# Substitutions in a nanobody against a PaaI family thioesterase

Target, a PaaI family thioesterase: MQWLDPVLVKATEGQLTFAYTIRPEMTNPIGTLHGGVTAAIIDDAIGATMFSLGEPHFYTTLNNVIDYFAPAWPGQEVLAITSLIKRGRQIVHAQCEIRERNENKLLARGISNLMRTDRKKEINT

Starting nanobody, numbered sequentially along the chain: EVQLVESGGGLVQAGGSLRLSCVASGIILSDHQIAWYRQPPGNERDWVATIKRSRIEYADSVKGRFTVSRDNAKNTLYLQMNSLEPEDTATYYCWDLDTNIWGQGTLVTVSS

This is the structural model for those sequences.
Amino acid sequence: MQWLDPVLVKATEGQLTFAYTIRPEMTNPIGTLHGGVTAAIIDDAIGATMFSLGEPHFYTTLNNVIDYFAPAWPGQEVLAITSLIKRGRQIVHAQCEIRERNENKLLARGISNLMRTDRKKEINT
Amino acid sequence: EVQLVESGGGLVQAGGSLRLSCVASGIILSDHQIAWYRQPPGNERDWVATIKRSRIEYADSVKGRFTVSRDNAKNTLYLQMNSLEPEDTATYYCWDLDTNIWGQGTLVTVSS
């Protein structure tokens, strides 16, 4: 998701932190971060976390359930902090918190289940 | 076809220095977010550093010792590793986050 323009700023196995700058085009008519863009951030960050493990199979999102707690504004930087809660053979249960970077205020939290597909990551060819 | 090839790994004594290279083809490196990762023997991959345009971020364990740079004319990313310690022993990878392509890795061994 190049449009989101994520920056990886911290990582450990199964837990990544991405920074996103909130741009004016990401807002709703009231001028706060659009809930749909927040959902895309959560999905993108969790997907990248799966890829960072070097998994040979692609995973597809089964669901993404999001609680929204506070608005974010253009010019702010938000952190998407992912965690793999349960990593099964076929299903991964993941979490992503969205926090405002300067005050560490919780803005949103997503819970997702992802299913392993038969499709494998292409080798560099 | 996107391809990343790491090189420059080897055996070095503790306190020494080494420079790794990541040569890209199929992309323009300066347009992508690239990360250095490392995998210690028998352990999981650890994040080392990320570069996106002019923004560079480092893991706390390597700050002040490792430096990322990019030569756009050679489409090459570098990792300068100074003051190496035995715990820096690992296979080092570069990862293009935008295409989700990993290199094959280069082994760095730091002897005490």

All structures and binding outcomes described here were computed, and none was measured experimentally.

## Step 1: K52→M and D98→F

Versus the starting design, the first incumbent, the K52→M and D98→F variant was predicted to be a far weaker binder. In CDR2, K52 had formed a salt bridge with target D5 and hydrogen-bonded to the backbone of target P6, whereas binder D98 had only grazed target Q2. The variant could not be placed reliably, plausibly because methionine lacks lysine's charged amine.

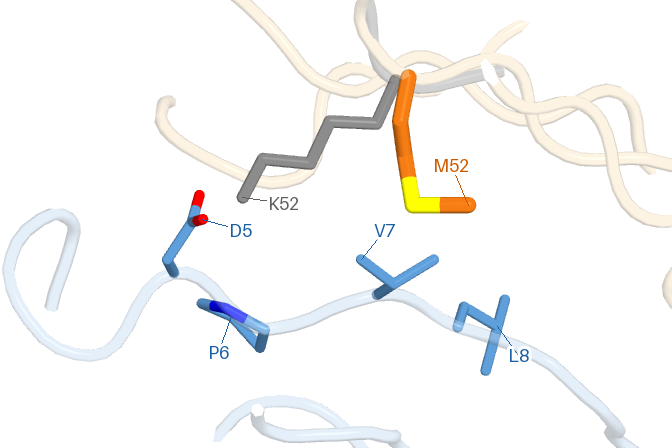
K52→M overlaid on the earlier pose, with the old side chain gray, the new one orange, and target D5, P6, V7 and L8 blue. Only one of the repeated predictions is pictured each time, with dashes for its possible hydrogen bonds; only those that persist from model to model count as bonds in the text.

## Step 2: Q33→F

Carrying Q33→F, the modelled complex appeared less stable than the incumbent. The CDR1 glutamine had touched target V7 and hydrogen-bonded to the target backbone at P6 and L8. Phenylalanine cannot make those bonds, which may explain why no dependable binding arrangement emerged.

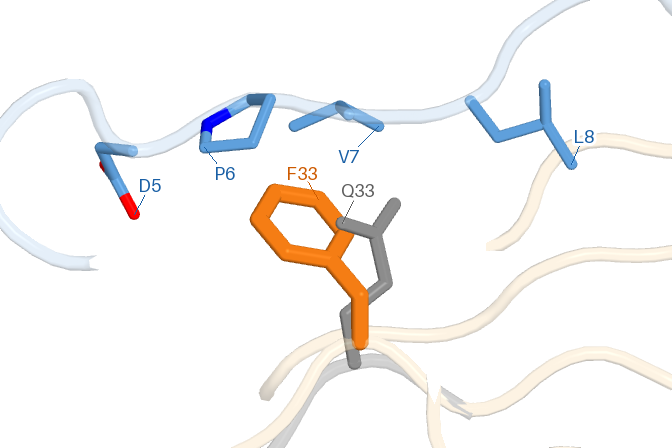
Q33→F overlaid on the earlier pose, beside target D5, P6, V7 and L8.

## Step 3: E57→Y and T99→N

Under E57→Y and T99→N, predicted affinity went up, and both were carried forward. In CDR2, E57 had touched target V9 alone, while tyrosine also reached V7, suggesting that a ring suited these nonpolar residues better than a carboxylate. Position 99 made no lasting contact in either form. Elsewhere, binder L97 gained contact with target L8, and binder R55 left V7.

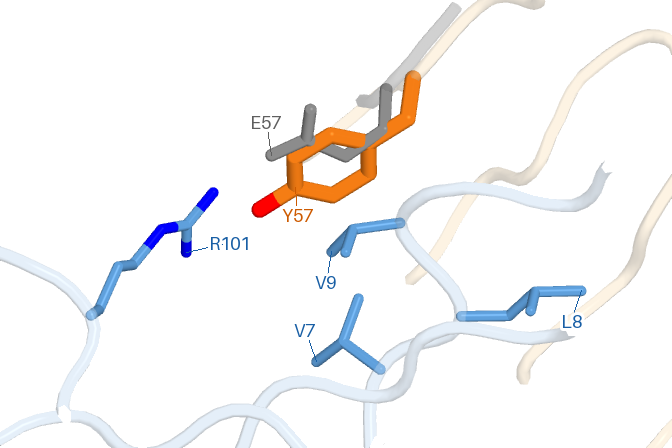
E57→Y with target V7, L8, V9 and R101.

## Step 4: K52→D and I101→Q

Benchmarked against the incumbent, the K52→D and I101→Q variant ranked far lower for predicted binding. Its placement was uncertain. Aspartate probably turned the attraction to target D5 into repulsion and forfeited the bond to target P6. Binder I101 had made no persistent contact, though its substitution may have contributed.

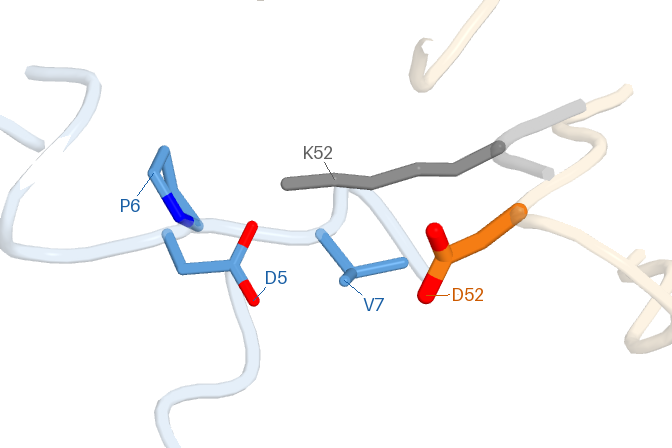
K52→D with target D5, P6 and V7.

## Step 5: I101→L

Relative to the incumbent, I101→L seemed to leave predicted complex formation about the same. This CDR3 leucine touched target N124, where isoleucine had lacked a steady partner. Contact with a polar loop residue apparently offered little, and isoleucine was retained.

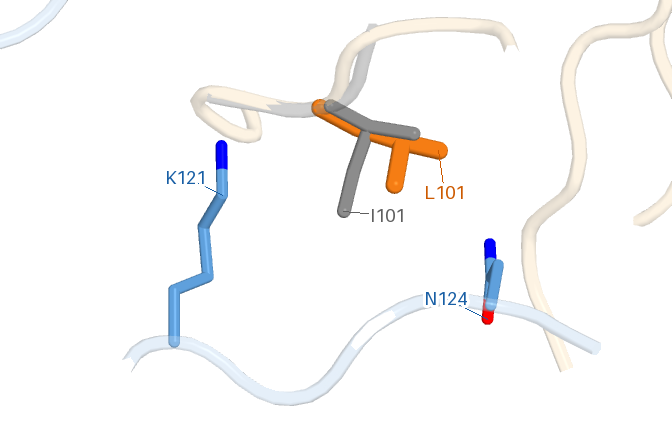
I101→L with target K121 and N124.

## Step 6: Q33→L and K52→H

Versus the incumbent, the Q33→L and K52→H variant was expected to bind far more weakly. No reliable complex was obtained. Leucine cannot reproduce glutamine's bonds to the target backbone at P6 and L8, and histidine, shorter than lysine and mostly neutral, was probably a poor partner for target D5.

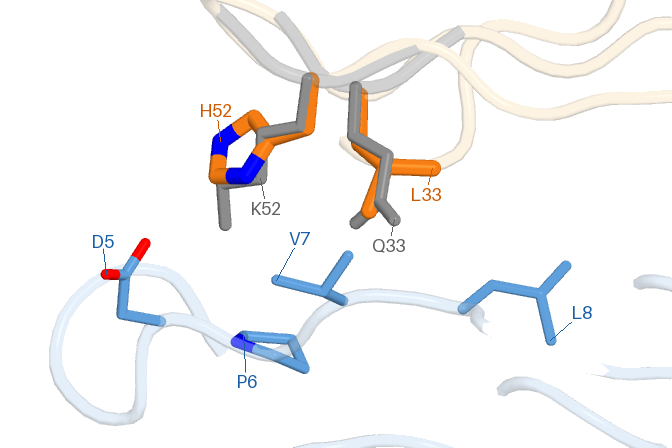
Q33→L and K52→H overlaid on the earlier pose, beside target D5, P6, V7 and L8.

## Step 7: I28→D and L97→M

Carrying I28→D and L97→M, the modelled complex appeared more stable, and this variant became the incumbent. Position 28 in CDR1 had no regular target partner before or after, and both leucine and methionine at CDR3 position 97 rested against target L8. Flexible methionine may have fitted better, but the contacts did not explain the gain.

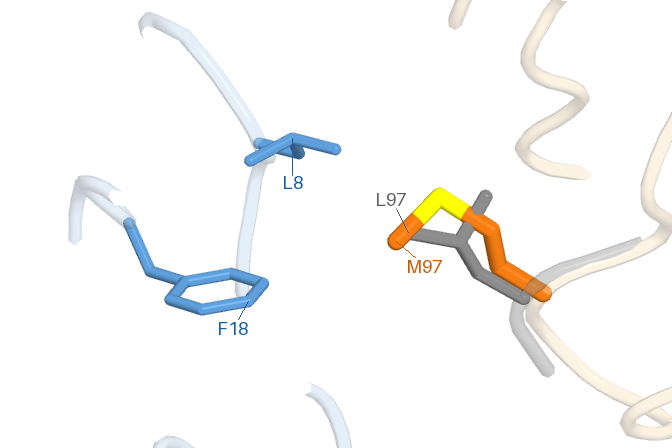
L97→M with target L8 and F18.

## Step 8: Y57→L and N100→H

Under Y57→L and N100→H, computed affinity fell below the incumbent's. Leucine kept target V9 but lost V7, while the CDR3 histidine added target A48 to the existing F51 contact. Among other shifts, binder T50 lost its hydrogen bond to target L8. These losses may have outweighed the additions.

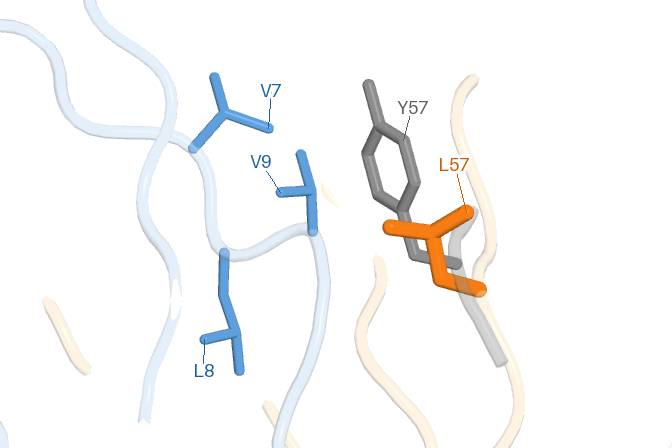
Y57→L with target V7, L8 and V9.

## Step 9: R53→V and M97→R

Benchmarked against the incumbent, the R53→V and M97→R variant ranked far lower for predicted binding. It found no well-defined position on the target. Valine could not preserve the CDR2 arginine's salt bridge to target D5, and the new arginine brought charge to a position that had met nonpolar target L8. Either could have been responsible.

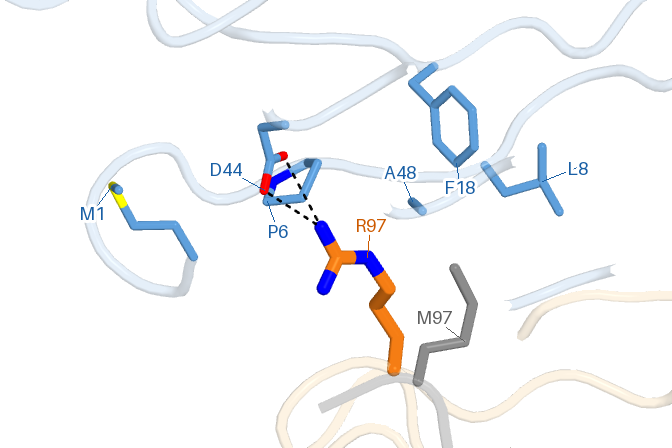
M97→R with target M1, P6, L8, F18, D44 and A48.

## Step 10: Y57→E and N99→T

Relative to the incumbent, Y57→E and N99→T were predicted to disfavor complex formation. They reversed step 3, leaving position 57 touching target V9 but not V7, and position 99 still unengaged. Binder R55 gained contact with V7 and a salt bridge to target E77 but approached the like-charged target R101, which apparently did not compensate.

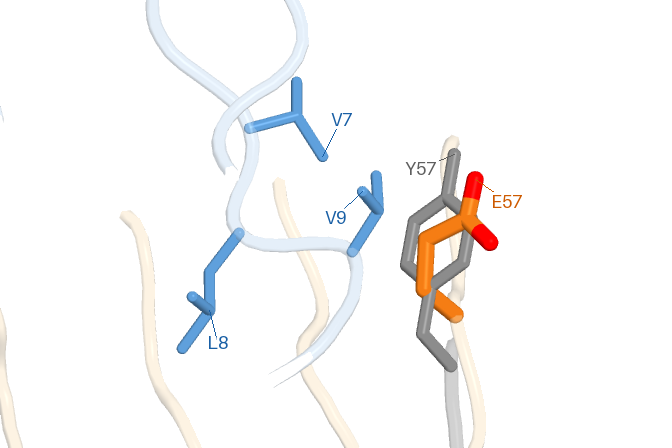
Y57→E with target V7, L8 and V9.

## Step 11: D31→S and M97→L

Versus the incumbent, the D31→S and M97→L variant was predicted to be the weaker binder. Neither residue at CDR1 position 31 engaged the target consistently. Methionine had lain against target L8, whereas leucine only brushed L8 and F18. Like step 7, this suggested a better fit for methionine, although neither step isolated it.

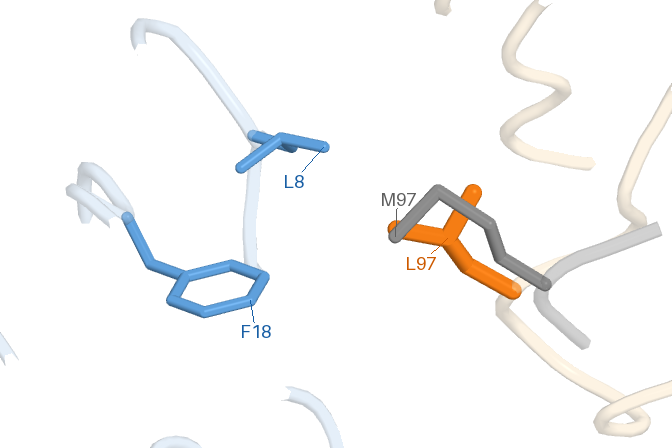
M97→L with target L8 and F18.

## Step 12: D98→M

Carrying D98→M, the computed complex appeared less stable than the incumbent. This CDR3 position, previously without a steady partner, gained target Q2. However, binder K52 lost its bond to target P6, binder R53 lost its salt bridge to target D5, and binder M97 moved from target L8 to P6. The new contact seemingly came at the expense of more useful ones.

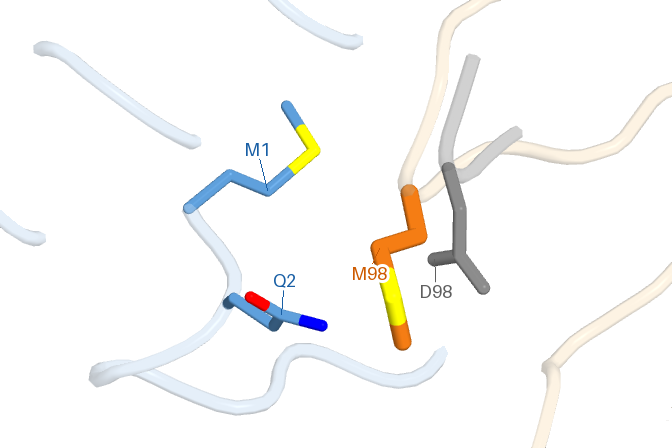
D98→M with target M1 and Q2.

## Step 13: W95→N

Under W95→N, predicted affinity dropped far below the incumbent's. The CDR3 tryptophan had lain against F51 and S52 in a target helix. Small, polar asparagine presumably could not replace that broad surface, and the binding geometry became uncertain.

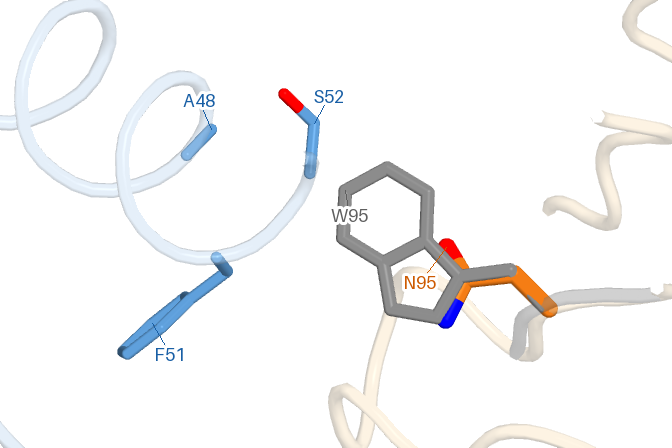
W95→N overlaid on the earlier pose, beside target A48, F51 and S52.

## Step 14: T50→S

Benchmarked against the incumbent, the T50→S variant ranked higher for predicted binding and replaced it. Like threonine, this CDR2 serine touched target L8 and hydrogen-bonded to its backbone. Binder Q33 gained contact with L8 as binder Y37 lost it, binder R45 reached target G54, and binder R55 formed a salt bridge with target E77. Removing a methyl group may have let the surfaces settle together more favorably.

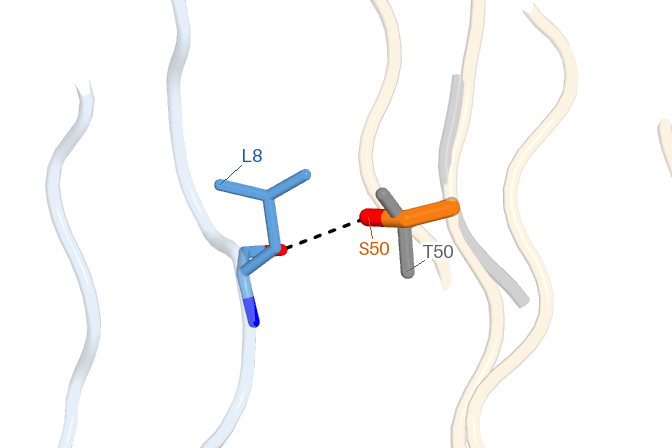
T50→S with target L8.

## Step 15: K52→I

Relative to the incumbent, K52→I was predicted to strongly disfavor complex formation. No trustworthy placement emerged. Isoleucine could supply neither the salt bridge to target D5 nor the hydrogen bond to target P6, and this lone substitution supported the inference that losing lysine had also mattered in steps 1, 4 and 6.

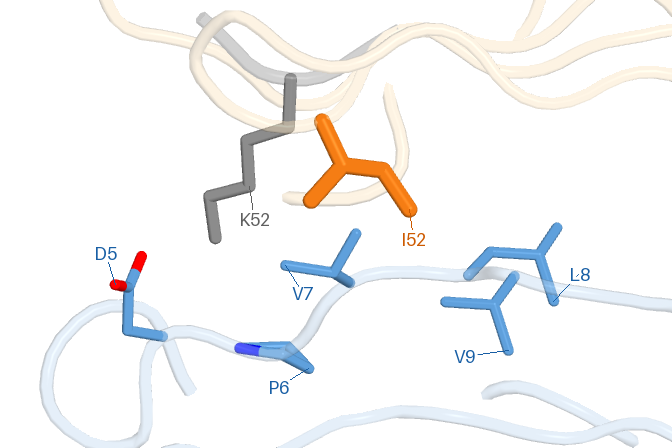
K52→I overlaid on the earlier pose, beside target D5, P6, V7, L8 and V9.

## Step 16: Y57→M

Versus the incumbent, the Y57→M variant was expected to be the weaker binder. Methionine kept target V9 but lost V7, and binder S50 lost both its hydrogen bond and its packing with target L8. As with leucine, nonpolar character alone seemed insufficient to replace the ring.

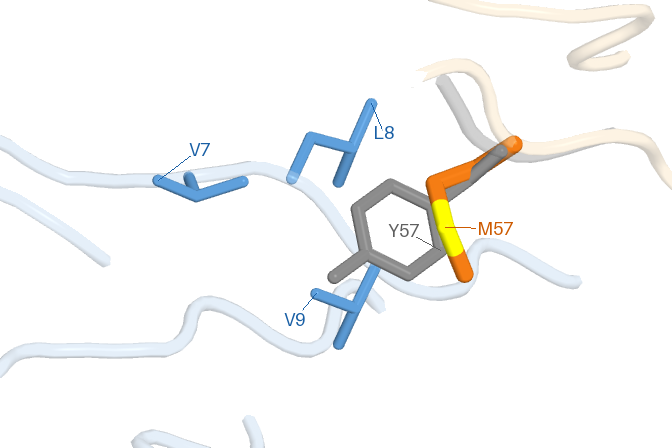
Y57→M with target V7, L8 and V9.

## The resulting design and the target's preferences

The best design overall was that of step 14: EVQLVESGGGLVQAGGSLRLSCVASGIDLSDHQIAWYRQPPGNERDWVASIKRSRIYYADSVKGRFTVSRDNAKNTLYLQMNSLEPEDTATYYCWDMDNNIWGQGTLVTVSS

It carried I28→D, T50→S, E57→Y, L97→M and T99→N and ranked far above the start for predicted binding, although its interface was modelled with only moderate confidence.

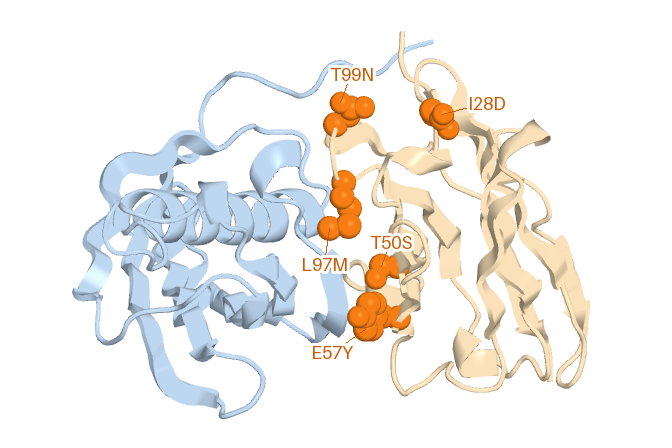
The whole final complex, with the target pale blue, the binder pale orange, and side chains differing from the start as orange spheres.

The predictions favored a binder that engaged the target from D5 to V9 with both polar and nonpolar groups. On the binder, this meant lysine at 52 for target D5 and the P6 backbone, glutamine at 33 and a small serine at 50 for further backbone bonds, and tyrosine at 57 to span target V7 and V9. A large aromatic side chain, W95, suited the target helix at F51 and S52. Methionine at 97, against target L8 and F18, and arginine at 53, against D5, were supported only by paired substitutions. Framework W47 touched target L8 through A11 but was never varied.

The predictions disfavored replacing binder K52 or Q33 with any residue tried, shrinking W95, removing the ring at 57 and, less certainly, placing a charge at 97. They also gave no reward for added contacts that coincided with lost hydrogen bonds to the target backbone.